Scientist: The target is a DUF3887 domain-containing protein from Rhodobacterales, with this sequence: MSRILVFLACTLFPGVLHAEIPLFKTHQDYVDFVDSKVMSRDFIPLIKQLGGDDEYTDAQLKSTNAQLLNVMPFDFTGTELIKNVRLSASFTQEMRVFWNAKSSYVYFYSLLHHREDGVVVLKFNLNTNSDKIFEKF

The starting minibinder is: SKLEELFDELVDILEEIYDFASGQDLIASFRKMILEILQNFQSNIYEIMGSGDSEEEKIKYLKTLIKNAKALKEFLEEDAEEFFPKEEQ

A model of the two together, with the target as the first chain:
């Protein structure tokens, strides 16, 4: 039962580019944003900032949020960057893990372009199944 | 006690959600999703109340489940119309 809900949560973050690509002033600003939103499970602002305004309706976001809160019912208390791959001089892939005292784990994938004017998030995915994130590298 | 107050509040919200899912003409897959979420709430409540966690920790966890349940209830009350069967007129 909860495995089905976890797959639904995973499919919502396909990292598809839209017209207004998110730009963070620094890599640390990006990390602080993601860490803050994932650890407090503030998934609606997370998705809006990383996926752009027009990708989802409010009803879709709220339905997705309710499902994500169901599969991840408690806030996270720890985080760590566990994989960082340089694809080129300015493109990287990152995998962060988040966990809590209830031994819940979630894995966050991103593809980043490090530009002179900031960091652009080209793709992101959130998944409780680490294999689904590892296969994106 | 505070713990009993939070438990009662959570159960009340979940009963309202159940009444919604049972009383509305929803798309069948959506109703099934809501009922499965309610079962997961029940499992989480049993785990919290039966755990060896301190009363203070149980209060914190129940407050979090209440936040989760209120988010679901708000969505259902305000935005679920996308999940009603559409009639072609």

Colleague: Every structure and binding effect we discuss is computed rather than measured.

Scientist: With the starting design as the reference, take Phe75→Ser. This phenylalanine, in the binder's third helix, lies against the target's Ala59, Lys62 and Ser63. What happens?

Colleague: Predicted binding is greatly reduced, and the mutant has no reliable placement on the target. A broad ring can cover an alanine and the hydrocarbon stem of a lysine. Serine is probably too small and polar to do so.

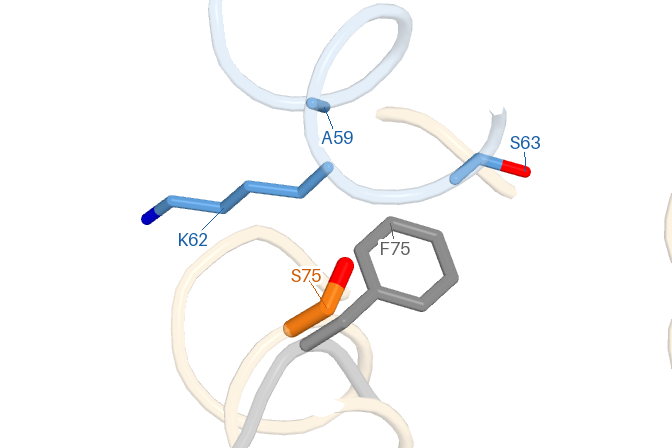
Phe75→Ser beside the target's Ala59, Lys62 and Ser63, with the old side chain gray, the new one orange and target residues blue. Dashes in these pictures mark polar contacts in a single prediction; a bond that most other predictions lack is treated as absent in the text.

Scientist: What about Ile48→Glu, in the second helix? The isoleucine rests against Phe74, on a target loop.

Colleague: That mutant is predicted to bind far worse, and its position is uncertain. Isoleucine gives the aromatic ring a nonpolar partner. Burying a carboxylate there would mean stripping away its water with little in return, which is the likely problem.

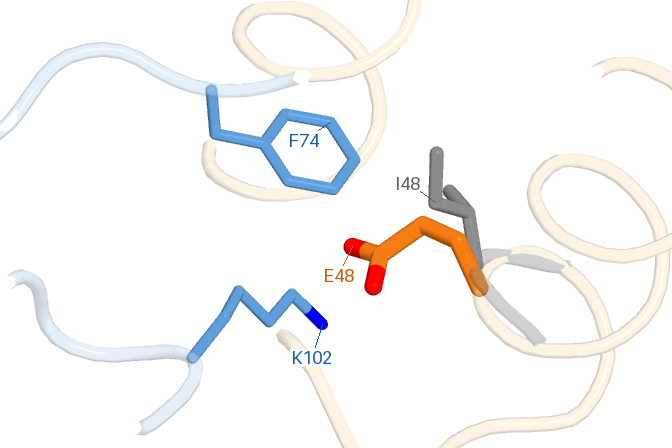
Ile48→Glu laid onto the reference pose, with the target's Phe74 and Lys102.

Scientist: Glu78, in the third helix, forms a salt bridge with the target's Lys62. How does Glu78→Gln fare?

Colleague: It is computed to be highly unfavorable, leaving no dependable model of the complex. Glutamine has nearly the same shape and can still hydrogen-bond, so the missing negative charge looks like the cause.

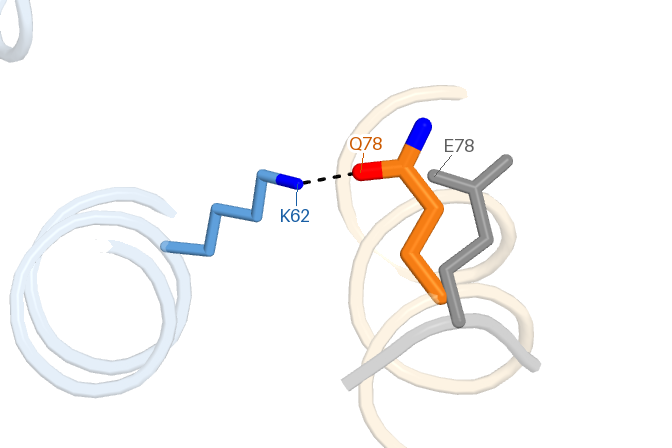
Glu78→Gln near the target's Lys62.

Scientist: And Glu78→Arg, replacing that same partner of the target's Lys62?

Colleague: Predicted binding falls sharply, with no settled arrangement of the two chains. Arginine removes the attraction and brings a positive charge toward the lysine. Repulsion may contribute, though the glutamine mutant suggests that losing the acid is enough.

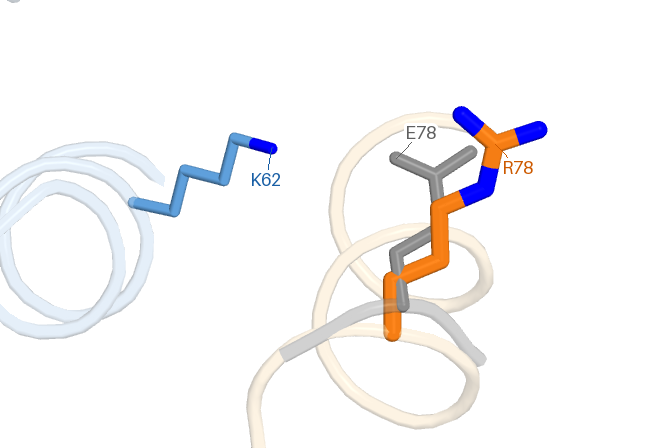
Glu78→Arg alongside the target's Lys62.

Scientist: In the second helix, Ile37 touches Asn70 on a target helix. What does Ile37→Thr do?

Colleague: It is predicted to bind much worse, and no trustworthy pose emerges. Threonine keeps the branching near the backbone but is shorter and carries a hydroxyl. I infer that this position needs nonpolar reach, even though its target neighbor is polar.

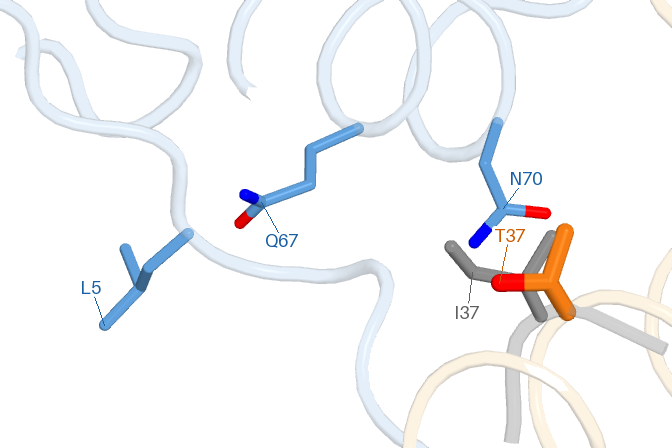
Ile37→Thr with the target's Leu5, Gln67 and Asn70.

Scientist: Suppose we make Phe75→Gln, where the ring covers the target's Ala59, Lys62 and Ser63?

Colleague: Predicted binding is severely reduced, and the docking is unresolved. Glutamine reaches farther than serine, but neither offers a broad hydrophobic face. Together they suggest that this patch of the target helix favors a large nonpolar cover.

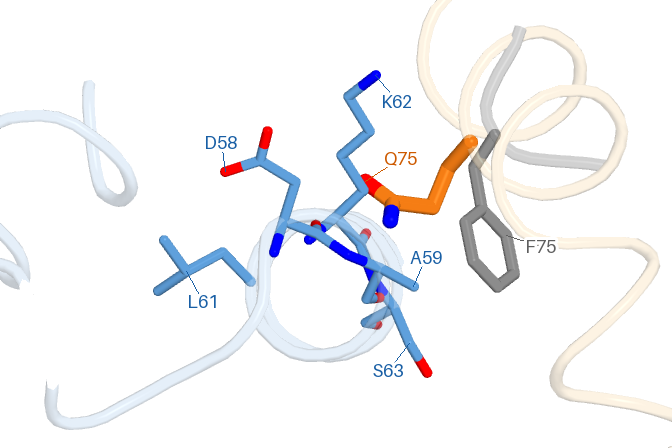
Phe75→Gln laid onto the reference pose, with the target's Asp58, Ala59, Leu61, Lys62 and Ser63.

Scientist: Leu65, in the third helix, also meets the target's Phe74. What comes of Leu65→Phe?

Colleague: The mutant is predicted to bind worse. The new ring still touches the target's Phe74, but the binder's Thr64 loses contact with that residue, and the binder's Asn40 loses its hydrogen bond to the backbone of the target's Asn70. The extra bulk may nudge the helices out of their fit.

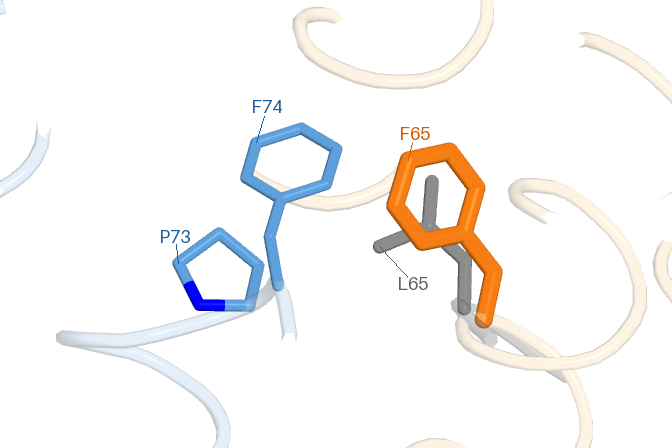
Leu65→Phe next to the target's Pro73 and Phe74.

Scientist: Consider Asn68→Glu, in the third helix. The asparagine hydrogen-bonds to the target's Arg41 and the backbone of Pro73, and leans against Leu69.

Colleague: That edit is computed to be strongly unfavorable, with no credible bound structure. Glutamate might seem a natural partner for arginine, but it is longer and its carboxylate cannot donate a hydrogen bond to a backbone carbonyl. The site probably needs a compact amide that both donates and accepts.

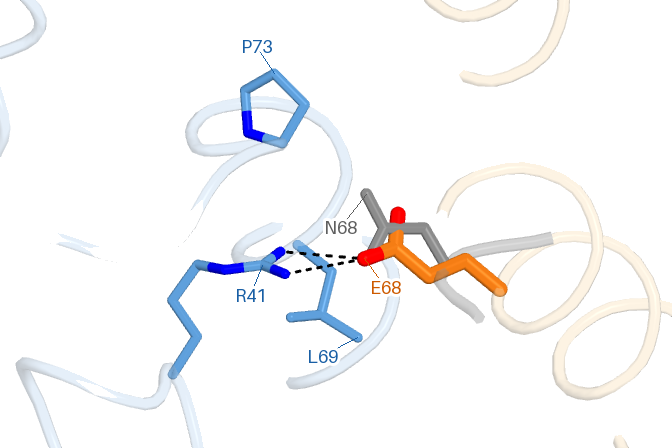
Asn68→Glu among the target's Arg41, Leu69 and Pro73.

Scientist: Asn44, in the second helix, only grazes the target's Pro73. How about Asn44→Gln?

Colleague: Predicted binding is reduced. Glutamine brushes the target's Pro73 and Phe74 without settling against either. Meanwhile the binder's Asn68 loses its packing with the target's Leu69, and the binder's Asp79 its packing with the target's Lys62. The longer side chain may shift the binder while gaining little itself.

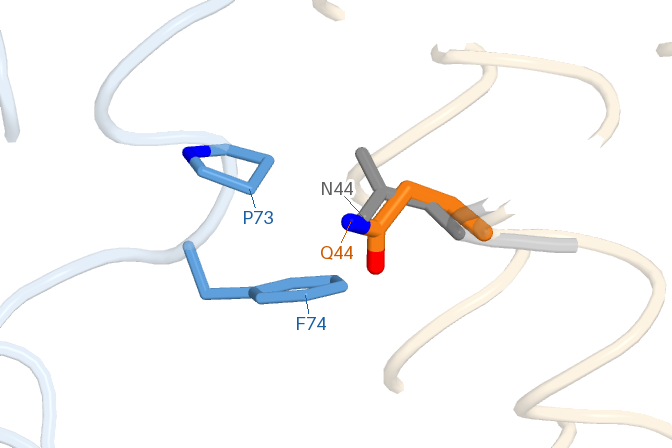
Asn44→Gln by the target's Pro73 and Phe74.

Scientist: Tyr61, in the third helix, lies against the target's Phe74 and Lys102. What is the effect of Tyr61→Phe?

Colleague: It is computed to be unfavorable. The ring keeps both neighbors, although the binder's Phe75 slips away from the target's Ala59. The hydroxyl had no identified hydrogen bond to the target, so the contacts don't really explain why removing it matters.

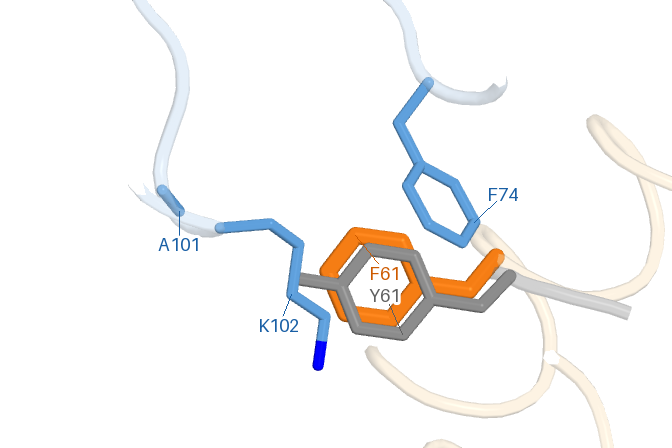
Tyr61→Phe with the target's Phe74, Ala101 and Lys102.

Scientist: What does Glu78→Tyr give, in place of the salt bridge to the target's Lys62?

Colleague: A large drop in predicted binding, and no convincing pose. An aromatic ring can interact favorably with a lysine, but here it apparently cannot stand in for the negative charge, just as glutamine and arginine could not.

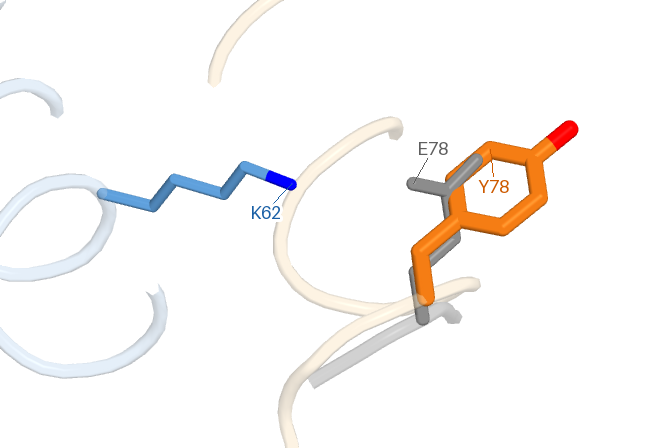
Glu78→Tyr close to the target's Lys62.

Scientist: Farther along the third helix, Glu82 touches the target's Ala59. And if we make Glu82→Met?

Colleague: The mutant is predicted to bind far worse, with its placement left in doubt. The contact with alanine doesn't account for that, since methionine should suit a nonpolar neighbor. Glutamate may help through longer-range electrostatics or the binder's own structure, but that is speculation.

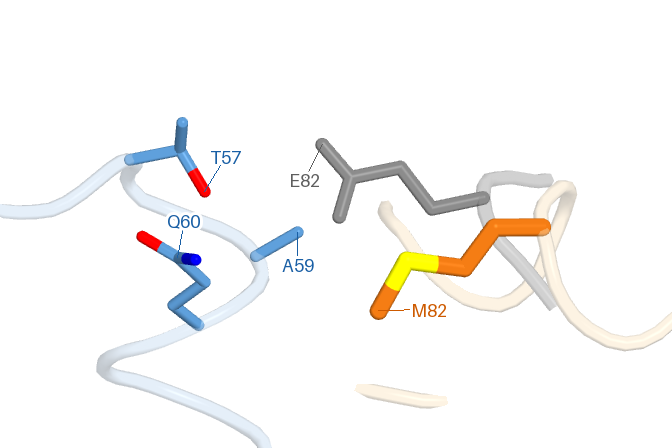
Glu82→Met near the target's Thr57, Ala59 and Gln60.

Scientist: How does Glu78→Lys compare with the glutamate paired to the target's Lys62?

Colleague: Predicted binding is much reduced, and the complex cannot be modelled with confidence. This puts lysine opposite lysine. Amide, aromatic and basic replacements all give up the carboxylate, which is the simplest explanation for their shared result.

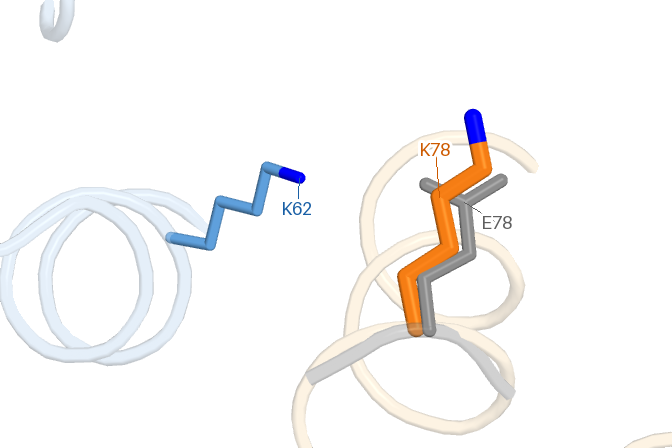
Glu78→Lys and the target's Lys62.

Scientist: Take Ile37→Met, at the isoleucine touching the target's Asn70. What is predicted?

Colleague: Predicted binding is greatly improved, and this mutant becomes the reference. Methionine contacts the target's Ala66, Gln67 and Asn70, and its backbone hydrogen-bonds to Asn70. The binder's Asn44 now sits against the target's Pro73, and the binder's Asn68 gains a hydrogen bond to the backbone of the target's Leu69. A long, flexible, nonpolar side chain seems to let the helices seat more closely, which also fits the result with the shorter threonine.

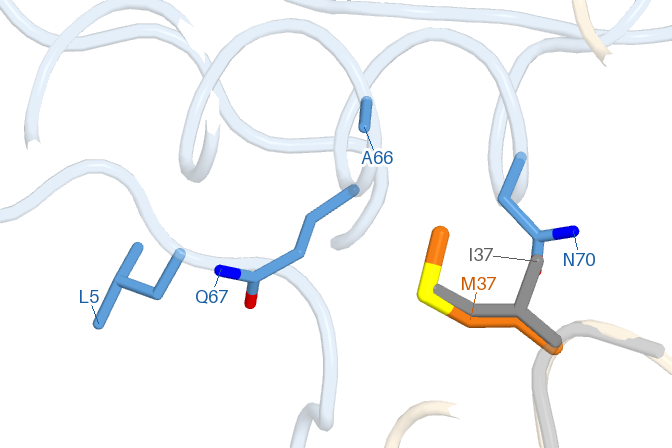
Ile37→Met with the target's Leu5, Ala66, Gln67 and Asn70.

Scientist: With Met37 carried forward, what about Asn68→Phe? The asparagine now hydrogen-bonds to the target's Arg41 and the backbones of Leu69 and Pro73, while also resting against Leu69.

Colleague: It is computed to be very unfavorable, and no clear binding mode remains. Phenylalanine is bulky and cannot make those hydrogen bonds. As with glutamate, the likely fault is a mismatch in both size and bonding pattern.

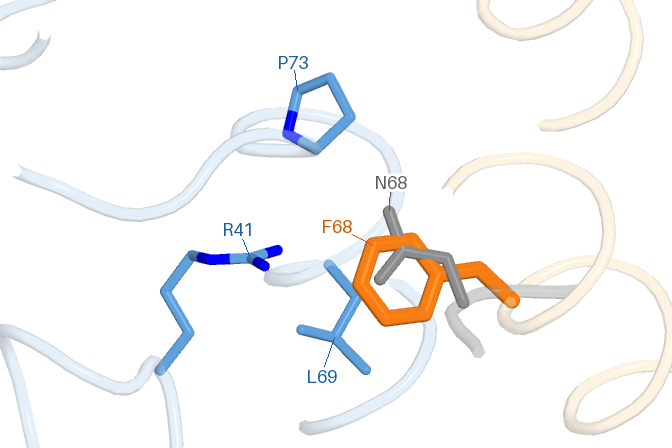
Asn68→Phe amid the target's Arg41, Leu69 and Pro73.

Scientist: Met33, in the second helix, lies against the target's Gln67. What follows from Met33→Lys?

Colleague: Predicted binding is essentially unchanged, so the reference keeps Met33. Lysine only skims the target's Gln67. That contact appears to contribute little, and the new charge may simply stay in water.

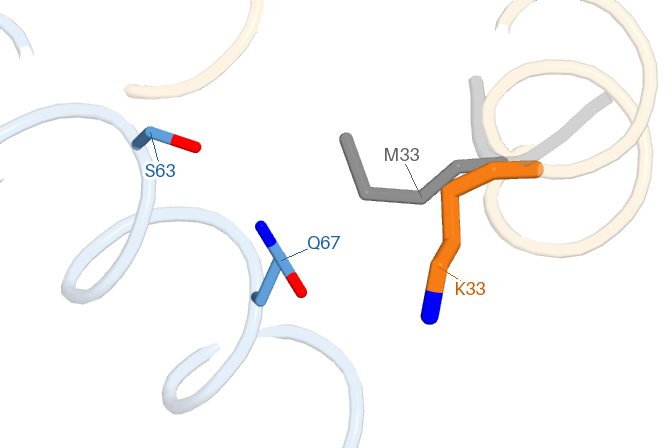
Met33→Lys beside the target's Ser63 and Gln67.

Scientist: Asp79, in the third helix, touches the target's Ala59 and Lys62 and forms a salt bridge with that lysine. How does Asp79→Tyr turn out?

Colleague: It is predicted to bind about as well as the reference, which retains Asp79. Tyrosine gives up the salt bridge but spreads across the target's Asp58, Ala59 and Lys62, and the added packing may compensate. The binder's Glu78 tolerated no such swap, so acids sharing a lysine need not matter equally.

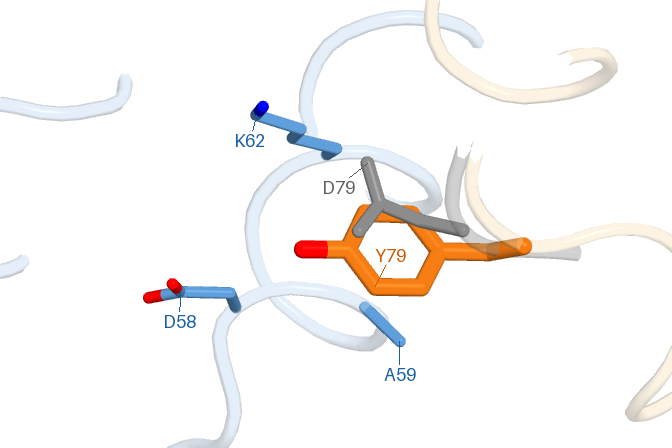
Asp79→Tyr with the target's Asp58, Ala59 and Lys62.

Scientist: Thr64, in the third helix, contacts the target's Phe74. What about Thr64→Ser?

Colleague: This mutant is predicted to bind better and becomes the reference. Serine still touches the target's Phe74. The binder's Lys67 gains a hydrogen bond to the backbone of the target's Ser40, although it also comes near the like charge of the target's Arg41. Removing a methyl group may let this stretch of helix settle closer to the target.

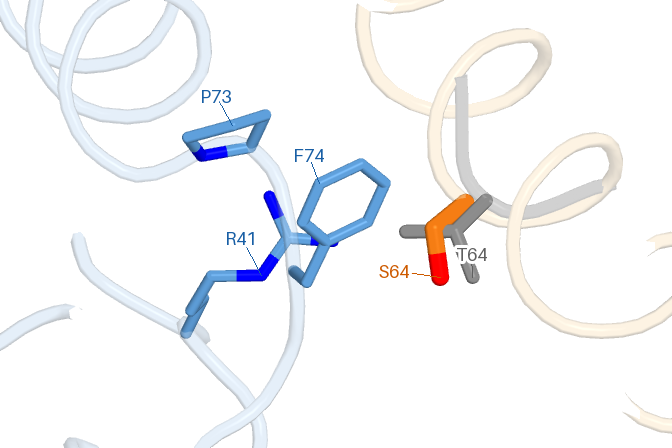
Thr64→Ser near the target's Arg41, Pro73 and Phe74.

Scientist: Which design comes out best overall?

Colleague: The one carrying Ile37→Met/Thr64→Ser. It is predicted to bind far better than the starting design, with a confidently modelled interface. Its sequence is: SKLEELFDELVDILEEIYDFASGQDLIASFRKMILEMLQNFQSNIYEIMGSGDSEEEKIKYLKSLIKNAKALKEFLEEDAEEFFPKEEQ

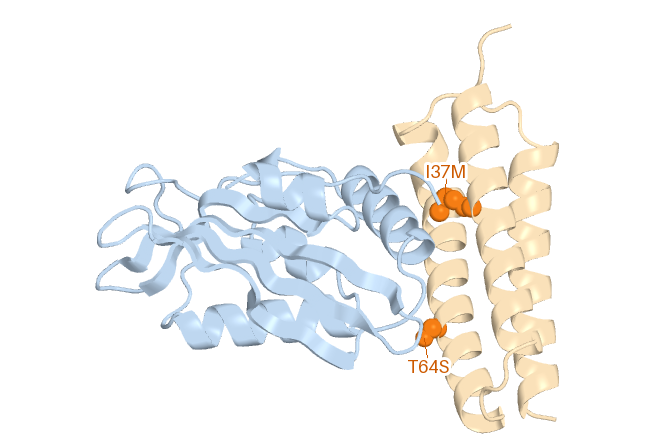
The whole final complex, with the target pale blue, the binder pale orange and the side chains that differ from the start as orange spheres.

Scientist: So what does this target want from a binder?

Colleague: Along the target helix, the predictions favor a broad hydrophobic side chain at binder position 75, covering the target's Lys62 and Ser63, and a negative charge at binder position 78, paired with that lysine. At binder position 37 they favor the nonpolar reach of methionine toward the target's Ala66 and Asn70. They also favor asparagine at binder position 68, bonding to the target's Arg41 and the backbones of Leu69 and Pro73.

Around the target's Phe74, fit seems to matter more than bulk. The predictions prefer the binder's Ile48, Tyr61 and Leu65, with a small serine at 64 and the shorter amide, Asn44, by the target's Pro73. The binder's Glu82 is also favored over methionine, for unclear reasons, while binder positions 33 and 79 tolerate the swaps tried.

The final model has supporting contacts that no edit tests directly. The binder's Asn40 hydrogen-bonds to the target's Asn70, and the binder's Asp53 and Lys67 form salt bridges with the target's Lys102 and Asp42, respectively.

On the binder, the predictions argue against removing the acid at 78, placing a charge at 48, putting smaller polar side chains at 37 or 75, and enlarging the residues at 44, 65 or 68.